# Designing a minibinder against a (2Fe-2S)-binding protein

The target was a (2Fe-2S)-binding protein from Bacteroidia.

Target sequence: MNNMFQVCAKCGTPAITLNKEAVEDKTGKELNLSDKEKIYTCPNPSCEIAYFTKELTFKSEDLFVPLFYKDKSDNVPICYCSNLTRGEIKNAVKNGSKTIDDVQVFTGKNMTGNCKIKNPVGQCCRNAFLYEIEQALGQKPSGFDFKPCSCCS

Starting binder: DSLLEEAKELIERIKEKLKALEELSTDEDAMTLIFFFWFRIDELEDFLEEFEENGEEDREELEELLKFLKNFYKFIENLLEKIEEEKEEKN

A model of the two together, with the target as the first chain:
């Protein structure tokens, strides 16, 4: 049976698949998944479940780092490769930044391209970064463009 | 053919519900969910493109996809109803 499409067992939220290496980085655990097994994150901010398989569950409190979609503090990273935080993005926006490039210039922190392992969902942080800028500006999301990011290989 | 088209139609209906949710929500938690749901939609569309290119014939995967999509649609629908009810109760 193929378990490619899962919901969170605790809250029922449709779950997001990701690579196991990102989860191993956050938990310090080696995951011995078969080729057909998938690992998931629960994207619900109110849910204690961070990552799960059919047999294993990790709570947010079990992780080495907080997840940006679970932790509302300004200290949480949004770009985990450069350790650029929500608070740093907010401050850059307060000082006139409106784009990713503006924030990178203002903070001196640039996306470094190890997102496959460092990002909590194993993806380029560009969309989360844009989302955080838009939230700081008080704007609705402008849409999502999942183009490959050259800096995240 | 008809399962593949049903999946495509359901994804489009999910997108319509997500846009409605975006218009109604000012809640930070809902906006975070919307962000991840758009990401999930992109993954599902990539899956369907790959499925079509590689010859289509794993009916079990399509049936699992349809079950997931119906659940996804219902989840968003319930979230919309909850938000609408909360706004009416505060009036």
């Amino acid at each position: 049976m193929n378990n490619m499409f899962q919901v969170c067992a605790k809250c029922g939220t449709p779950a997001i698949t990701l690579n196991k290496e990102a989860v191993e980085d956050k938990t310090g655990k080696e995951l011995n998944l078969s080729d057909k097994e998938k690992i998931y994150t629960c994207p619900n901010p109110s849910c204690e479940i961070a990552y799960f398989t059919k047999e294993l569950t990790f709570k947010s409190e079990d992780l080495f780092v907080p997840l940006f979609y679970k932790d509302k503090s300004d200290n949480v990273p949004i770009c985990y490769c450069s350790n650029l935080t929500r608070g740093e993005i907010k401050n850059a926006v307060k000082n006139g930044s409106k784009t990713i490039d503006d924030v990178q210039v203002f903070t001196g922190k640039n996306m470094t391209g190890n997102c496959k392992i460092k990002n909590p969902v194993g993806q380029c942080c560009r969309n989360a970064f844009l989302y955080e800028i838009e939230q700081a500006l008080g704007q609705k999301p402008s849409g999502f463009d999942f183009k490959p990011c050259s800096c995240c290989s | 053919d008809s399962l593949l088209e049903e999946a495509k139609e359901l994804i489009e209906r999910i997108k319509e519900k997500l846009k409605a949710l975006e218009e109604l929500s000012t809640d930070e938690d809902a906006m975070t969910l919307i962000f991840f749901f758009w990401f999930r939609i992109d993954e599902l569309e990539d899956f369907l493109e790959e499925f079509e290119e590689n010859g289509e014939e794993d009916r079990e995967e399509l049936e699992e996809l349809l079950k997931f999509l119906k659940n996804f649609y219902k989840f968003i629908e319930n979230l919309l109803e909850k938000i609408e009810e909360e706004k009416e109760e505060k009036n």

All structures here were predicted, and every effect on binding was a computed judgment of the modelled interface, never a measurement.

## Helix 3 and the target's N-terminal stretch

In round 1, asparagine in place of the binder's Phe68 underperformed the starting design, our initial reference, in silico. The ring had rested against the target's Phe5 and Pro14, whereas asparagine only grazed the target's Asn3. The binder's Leu44 also left Phe5, and its Met31 and Thr32 lost backbone hydrogen bonds to the target's Tyr131. A small polar amide was probably a poor cover for this nonpolar patch.

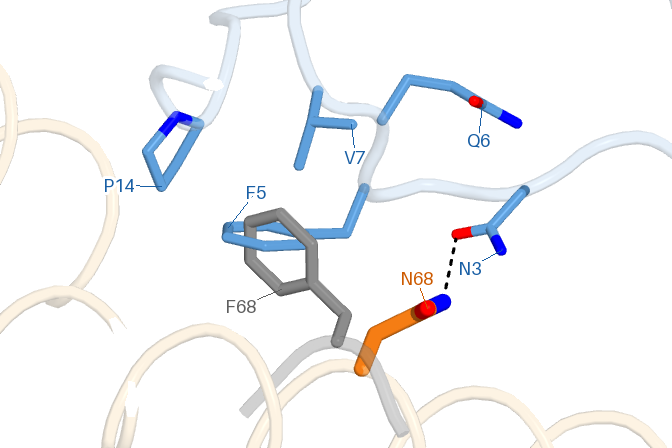
Asparagine in place of binder Phe68 near target Asn3, Phe5 and Pro14, with the old side chain gray, the new one orange and target residues blue. Throughout, dashed lines are the polar contacts of just the one model drawn; the text follows the consensus of the predictions, so the two can differ.

Round 2 put histidine in place of the binder's Glu61, leucine in place of Glu64 and tryptophan in place of Leu65, and the modelled interaction got weaker. Glu61 had hydrogen-bonded to the target's Asn2, while the other two had lain against its Phe5. None of the replacements held a steady contact, so extra hydrophobic bulk bought no extra packing. The blame could not be assigned to any one substitution.

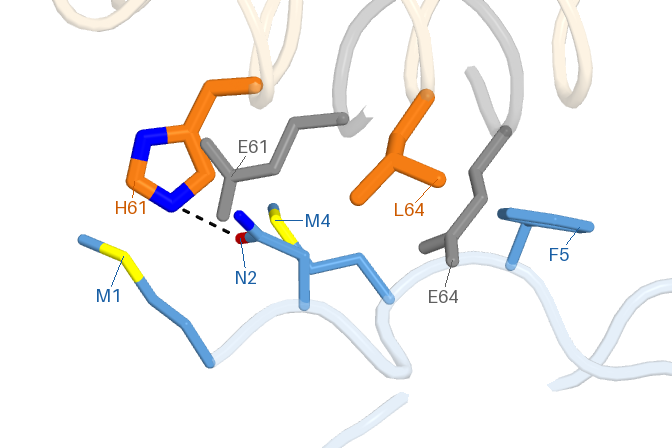
Histidine and leucine in place of binder Glu61 and Glu64, with target Asn2, Met4 and Phe5.

Aspartate in place of the binder's Glu28 and tyrosine in place of its Phe68 left the calculation essentially unchanged in round 3. Position 28, on helix 2, only skimmed the target with either acid. Tyrosine kept the contacts with the target's Phe5 and Pro14 and also reached Gln6 and Val7. Set beside round 1, this suggested that the aromatic ring was what mattered. The starting design remained the reference.

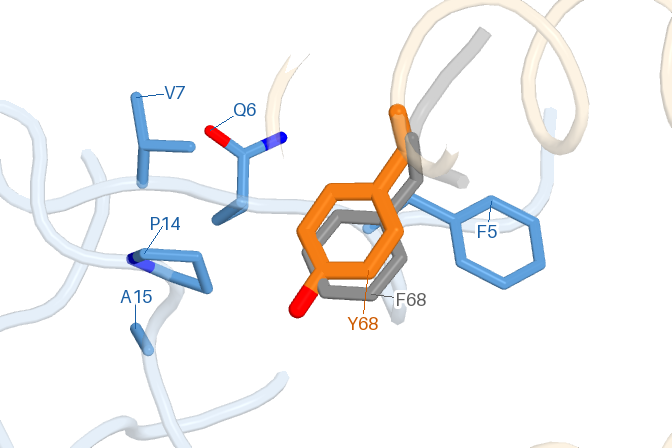
Tyrosine in place of binder Phe68, with target Phe5, Gln6, Val7 and Pro14.

## Helix 2 and the center of the site

The calculation disfavored round 4, with isoleucine in place of the binder's Leu33, leucine in place of Phe36 and methionine in place of Phe37. On the target, position 33 let go of Pro43, position 36 lost Phe68 and Val121, and position 37 traded Thr13 for Pro43. All three stayed hydrophobic, so shape and reach were the likelier problem.

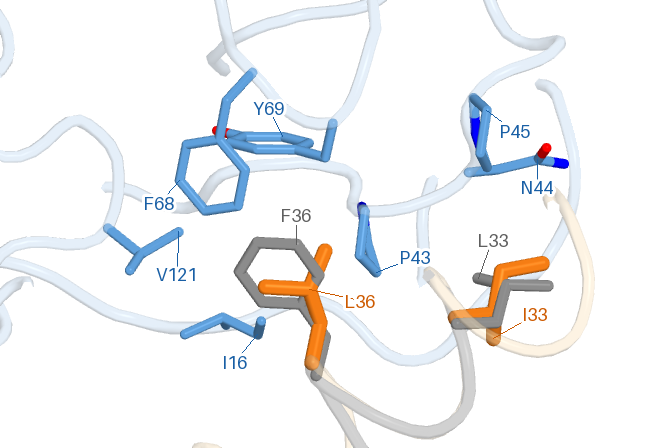
Isoleucine and leucine in place of binder Leu33 and Phe36, with target Ile16, Pro43, Pro45, Phe68 and Tyr69.

In round 5, methionine in place of the binder's Phe36 outperformed the reference in silico and became the new one. It kept the target's Ile16, Pro43, Phe68 and Tyr69, while giving up Val121. Elsewhere, the binder's Glu22 met the target's Pro141, and a little packing at binder positions 33 and 75 disappeared. The contacts alone did not explain the gain. Perhaps the flexible chain fitted more comfortably than a rigid ring, while still reaching the target's Phe68, which leucine had missed.

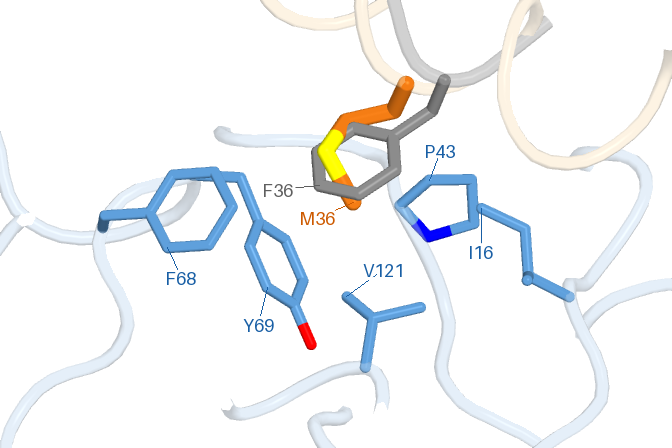
Methionine in place of binder Phe36, with target Ile16, Pro43, Phe68, Tyr69 and Val121.

Round 6 brought leucine in place of both Phe35 and Phe72 of the binder, and the predicted interaction weakened. Leu35 still met the target's Asn127, Ala128, Tyr131 and Phe144, but fell short of its Phe68. Leu72, on helix 3, stayed on the target's Pro14. Either smaller side chain may have covered its partners less fully than a ring had.

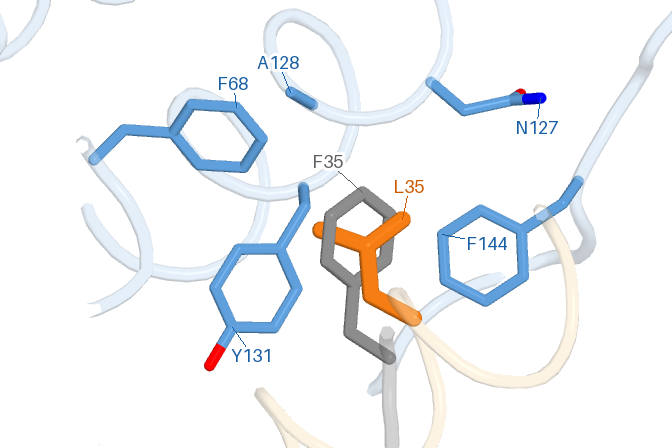
Leucine in place of binder Phe35, with target Phe68, Asn127, Ala128, Tyr131 and Phe144.

Arginine in place of the binder's Trp38 made no real computed difference in round 7 and was not kept. Tryptophan had touched the target's Phe144 and Phe146. Arginine retained only Phe144, and the binder's Phe39 also left Phe146. Packing on Phe146, near the target's C-terminus, therefore seemed to count for little.

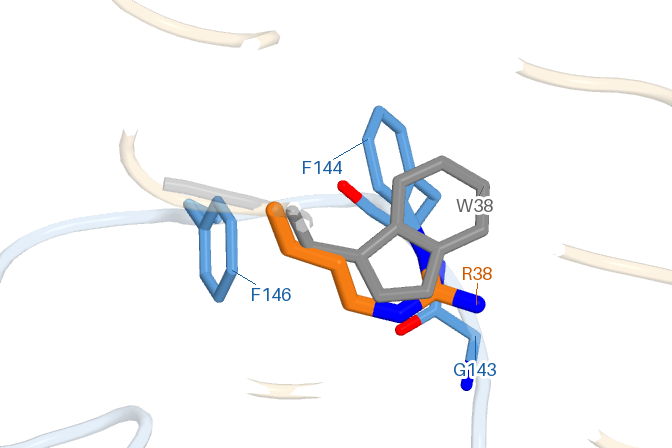
Arginine in place of binder Trp38, with target Phe144 and Phe146.

Round 8 was favored by the calculation, with methionine in place of the binder's Thr32 and glutamine in place of its Glu43. Threonine had contacted the target's Pro45 and Tyr69 and made a backbone hydrogen bond to Tyr131. Methionine preserved these and added packing on the target's Phe68 and Tyr131, as suits a long nonpolar chain among aromatic rings. Glutamine removed a charge and hydrogen-bonded to the backbone of the target's Thr17, a residue the glutamate had also bonded to. Either substitution could have helped, and both entered the reference.

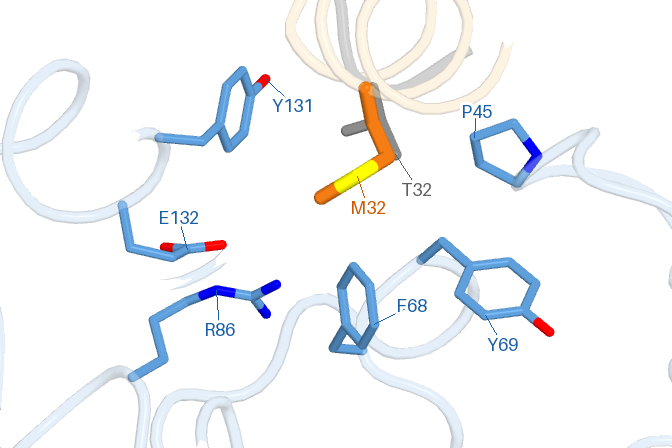
Methionine in place of binder Thr32, with target Pro45, Phe68, Tyr69 and Tyr131.

## The margins of the interface

With aspartate in place of the binder's Glu64, round 9 came out level in silico, and the reference stood. Both acids leaned on the target's Phe5, so shortening the chain by one carbon apparently cost nothing important.

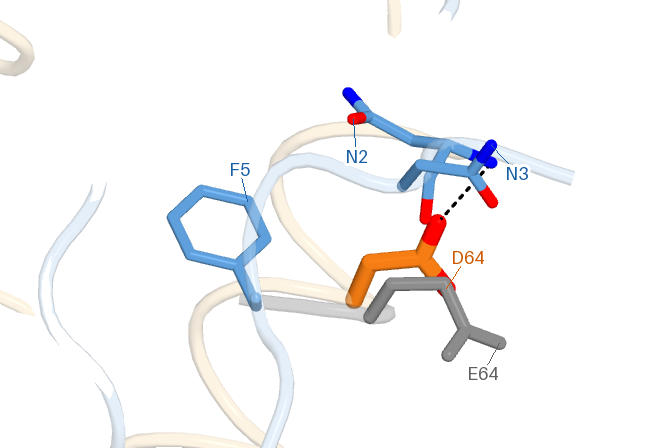
Aspartate in place of binder Glu64, with target Asn2, Asn3 and Phe5.

In round 10, tyrosine in place of the binder's Phe75 was neither favored nor disfavored by the calculation, and phenylalanine stayed. The ring still lay on the target's Thr13 and Pro14, and tyrosine added a hydrogen bond to Thr13. Such a bond can merely replace one made to water, which might explain why it earned nothing.

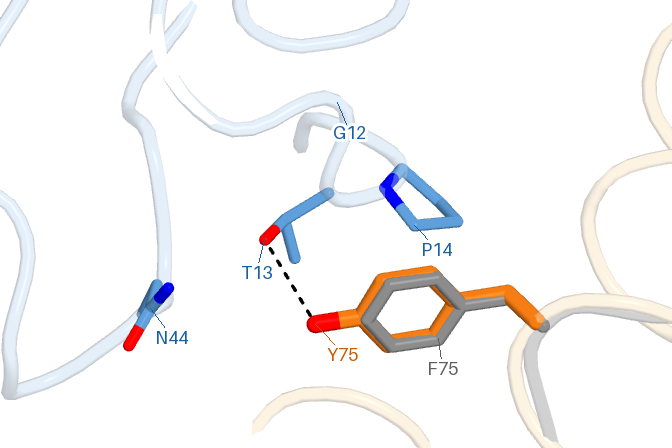
Tyrosine in place of binder Phe75, with target Gly12, Thr13 and Pro14.

Alanine in place of the binder's Asp42 left the modelled interaction about as strong in round 11, so it too was set aside. Alanine touched the target's Phe146 as aspartate had, although the binder's Trp38 slipped off Phe144. The carboxylate appeared dispensable.

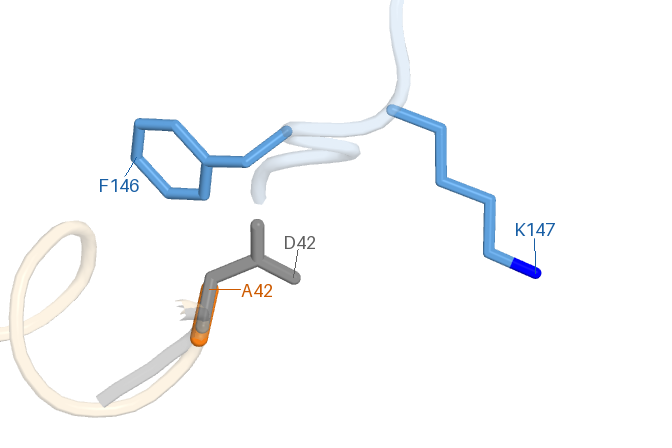
Alanine in place of binder Asp42, with target Phe146 and Lys147.

## Around the target's Pro14 and Phe5

Round 12 combined isoleucine in place of the binder's Arg40, histidine in place of Glu64 and glutamine in place of Phe75, and the modelled interaction got stronger. Arginine had hydrogen-bonded to the backbone of the target's Ala15 and touched Ile16. Isoleucine gave up that bond but nestled against Pro14, Ala15 and Ile16, a nonpolar stretch plausibly better matched by an uncharged side chain.

The binder's His64 exchanged packing on the target's Phe5 for hydrogen bonds to that residue's backbone and to Asn3. Its Gln75 left the target's Thr13, stayed on Pro14 and bonded to the backbone of Gly12. This round could not separate their contributions, and all three passed into the reference.

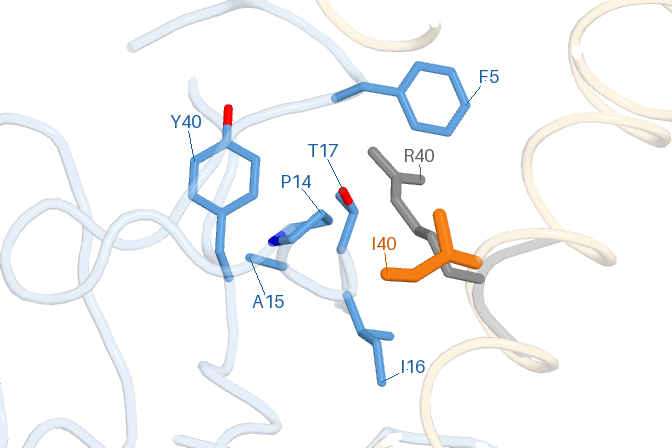
Isoleucine in place of binder Arg40, with target Pro14, Ala15 and Ile16.

Glutamine in place of the binder's Glu23, phenylalanine in place of Ile40 and arginine in place of Gln75 underperformed in silico in round 13. Gln23, on helix 1, came into fuller contact with the target's Lys140. Phe40 kept the target's Pro14 and reached Phe5, but abandoned Ala15 and Ile16. Arg75 bonded to the target's Thr13, losing Gly12 and Pro14. The ring may have been too large for isoleucine's niche, though the arginine was also a suspect.

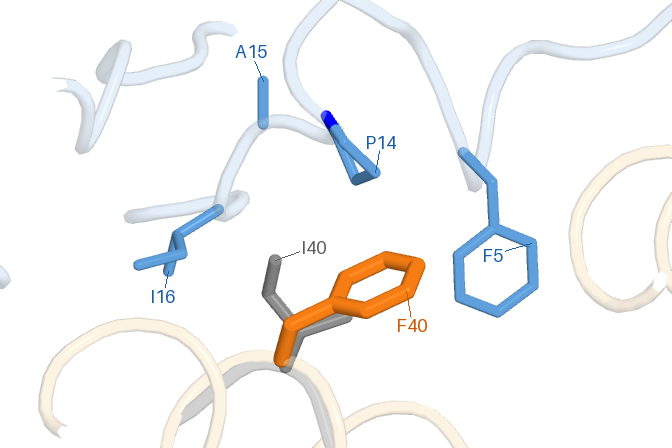
Phenylalanine in place of binder Ile40, with target Phe5, Pro14, Ala15 and Ile16.

In round 14, isoleucine in place of the binder's Leu44, asparagine in place of Phe68 and alanine in place of Phe72 made the modelled interaction far weaker. Ile44 still met the target's Phe5. The ring at 68, however, had spanned the target's Phe5, Gln6, Val7 and Pro14, and asparagine offered only a hydrogen bond to the Phe5 backbone. Ala72 scarcely reached Pro14. Stripping both rings from that proline probably compounded the penalty seen in round 1.

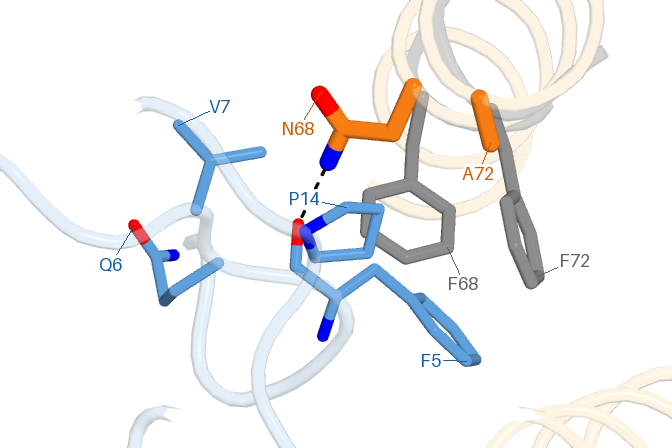
Asparagine and alanine in place of binder Phe68 and Phe72, with target Phe5, Gln6, Val7 and Pro14.

Round 15 put aspartate in place of the binder's His64, with no appreciable change in silico. The hydrogen bonds to the target's Asn3 and Phe5 vanished, and aspartate merely brushed Met1 and Asn2. Histidine stayed in the reference, but now looked an unlikely source of the gain in round 12.

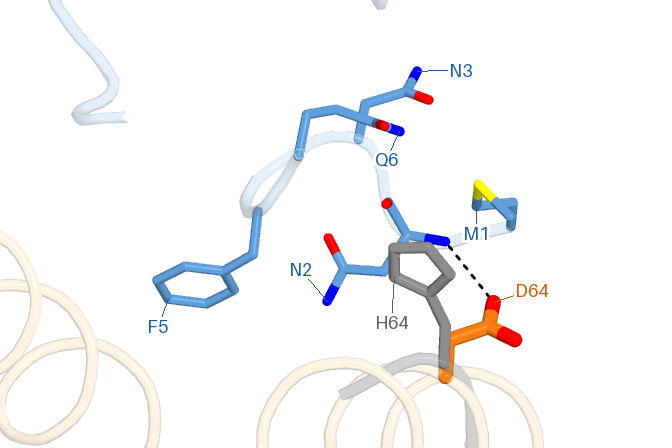
Aspartate in place of binder His64, with target Met1, Asn2, Asn3 and Phe5.

Aspartate in place of the binder's His64 returned in round 16, alongside alanine in place of Glu85, and the calculation again showed no preference. This time aspartate settled against the target's Met1 and Asn2 and bonded to the Asn2 backbone. Position 85 had no stable contact in either form. The shifting partners suggested a loosely held target N-terminus, and neither substitution was adopted.

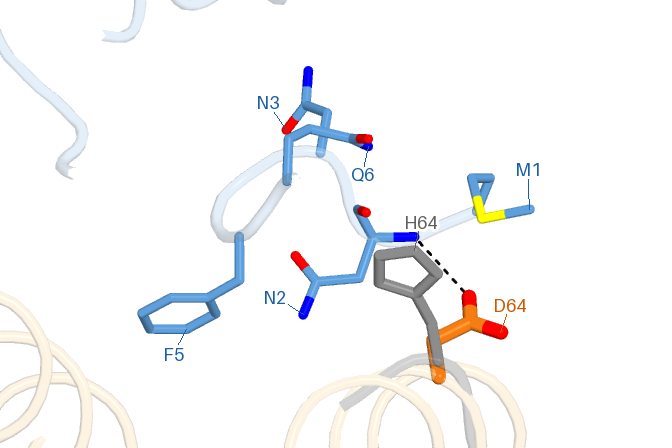
Aspartate in place of binder His64, with target Met1, Asn2, Asn3, Phe5 and Gln6.

The calculation strongly disfavored round 17, with arginine in place of the binder's Met36, asparagine in place of Ile40 and tyrosine in place of Phe72. The complex could not be modelled with confidence, so no new contacts could be trusted. The old side chains had together covered the target's Pro14, Ala15, Ile16, Pro43, Phe68 and Tyr69. Forcing a charge and polar groups onto that largely nonpolar surface was the probable cause, though no substitution was tested alone.

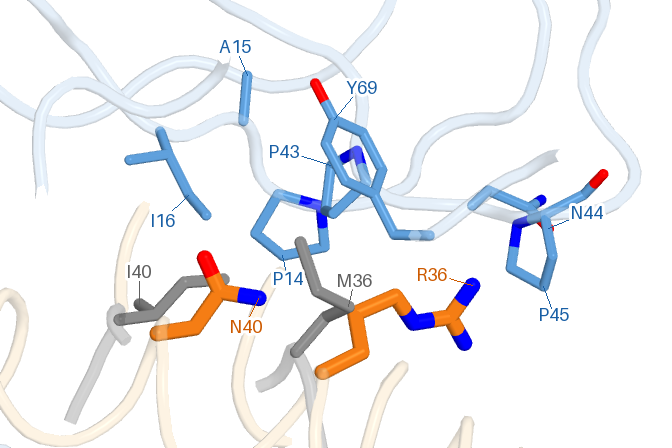
Arginine and asparagine in place of binder Met36 and Ile40, with target Pro14, Ile16, Pro43 and Tyr69.

In round 18, tyrosine in place of the binder's Gln75 roughly matched the reference in silico and was not kept. It exchanged the bond to the target's Gly12 backbone for a bond and packing at Thr13, and remained on Pro14. With positions 64 and 75 both proving tolerant, Ile40 became the likeliest contributor in round 12, although only by inference.

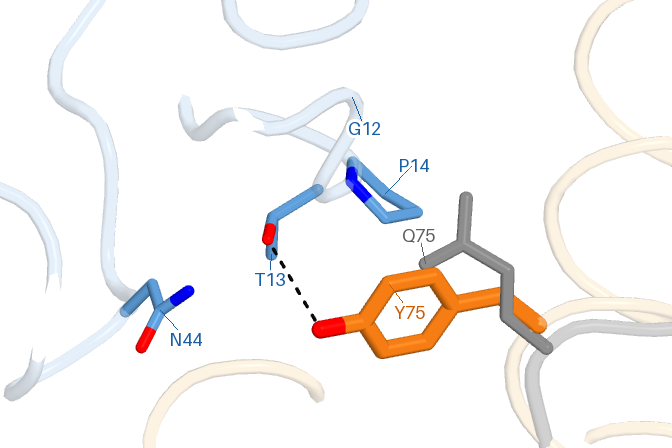
Tyrosine in place of binder Gln75, with target Gly12, Thr13 and Pro14.

## The interface as a whole

The best design was the reference from round 12, carrying Met32, Met36, Ile40, Gln43, His64 and Gln75. It far outperformed the starting design in silico, and its interface was predicted with confidence.

Final binder: DSLLEEAKELIERIKEKLKALEELSTDEDAMMLIFMFWFIIDQLEDFLEEFEENGEEDREELEHLLKFLKNFYKQIENLLEKIEEEKEEKN

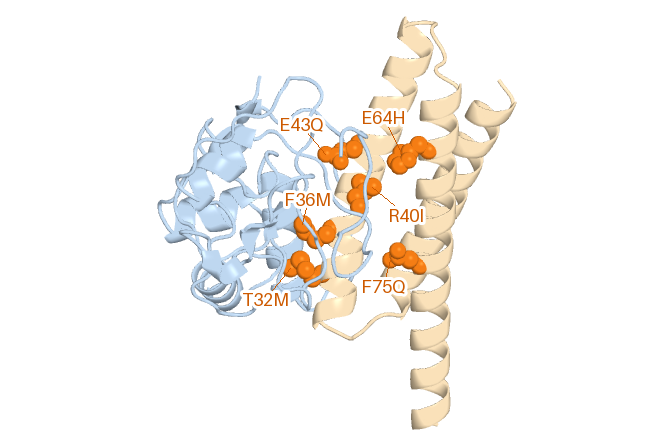
The final complex, with the target pale blue, the binder pale orange and side chains that differ from the start as orange spheres.

The predictions favored a binder that covered the target's nonpolar surface with well-fitted hydrophobic side chains. On helix 2, that meant methionine at binder position 36, against the target's Ile16, Pro43, Phe68 and Tyr69. With less certainty, it meant methionine at 32 beside the target's Tyr131, isoleucine at 40 along its Pro14 to Ile16, and glutamine at 43 by its Thr17. On helix 3, they favored an aromatic ring at binder position 68, bridging the target's Phe5 and Pro14.

The binder's Leu33, Phe35, Phe37, Leu65 and Phe72 seemed worth keeping, although they were only ever changed in combinations. Binder positions 38, 42, 64 and 75 accepted some quite different side chains, and added hydrogen bonds at 64 or 75 brought no clear computed benefit. The predictions argued against trading the rings over the target's Pro14 for small side chains, and against introducing charged or polar groups together at binder positions 36 and 40.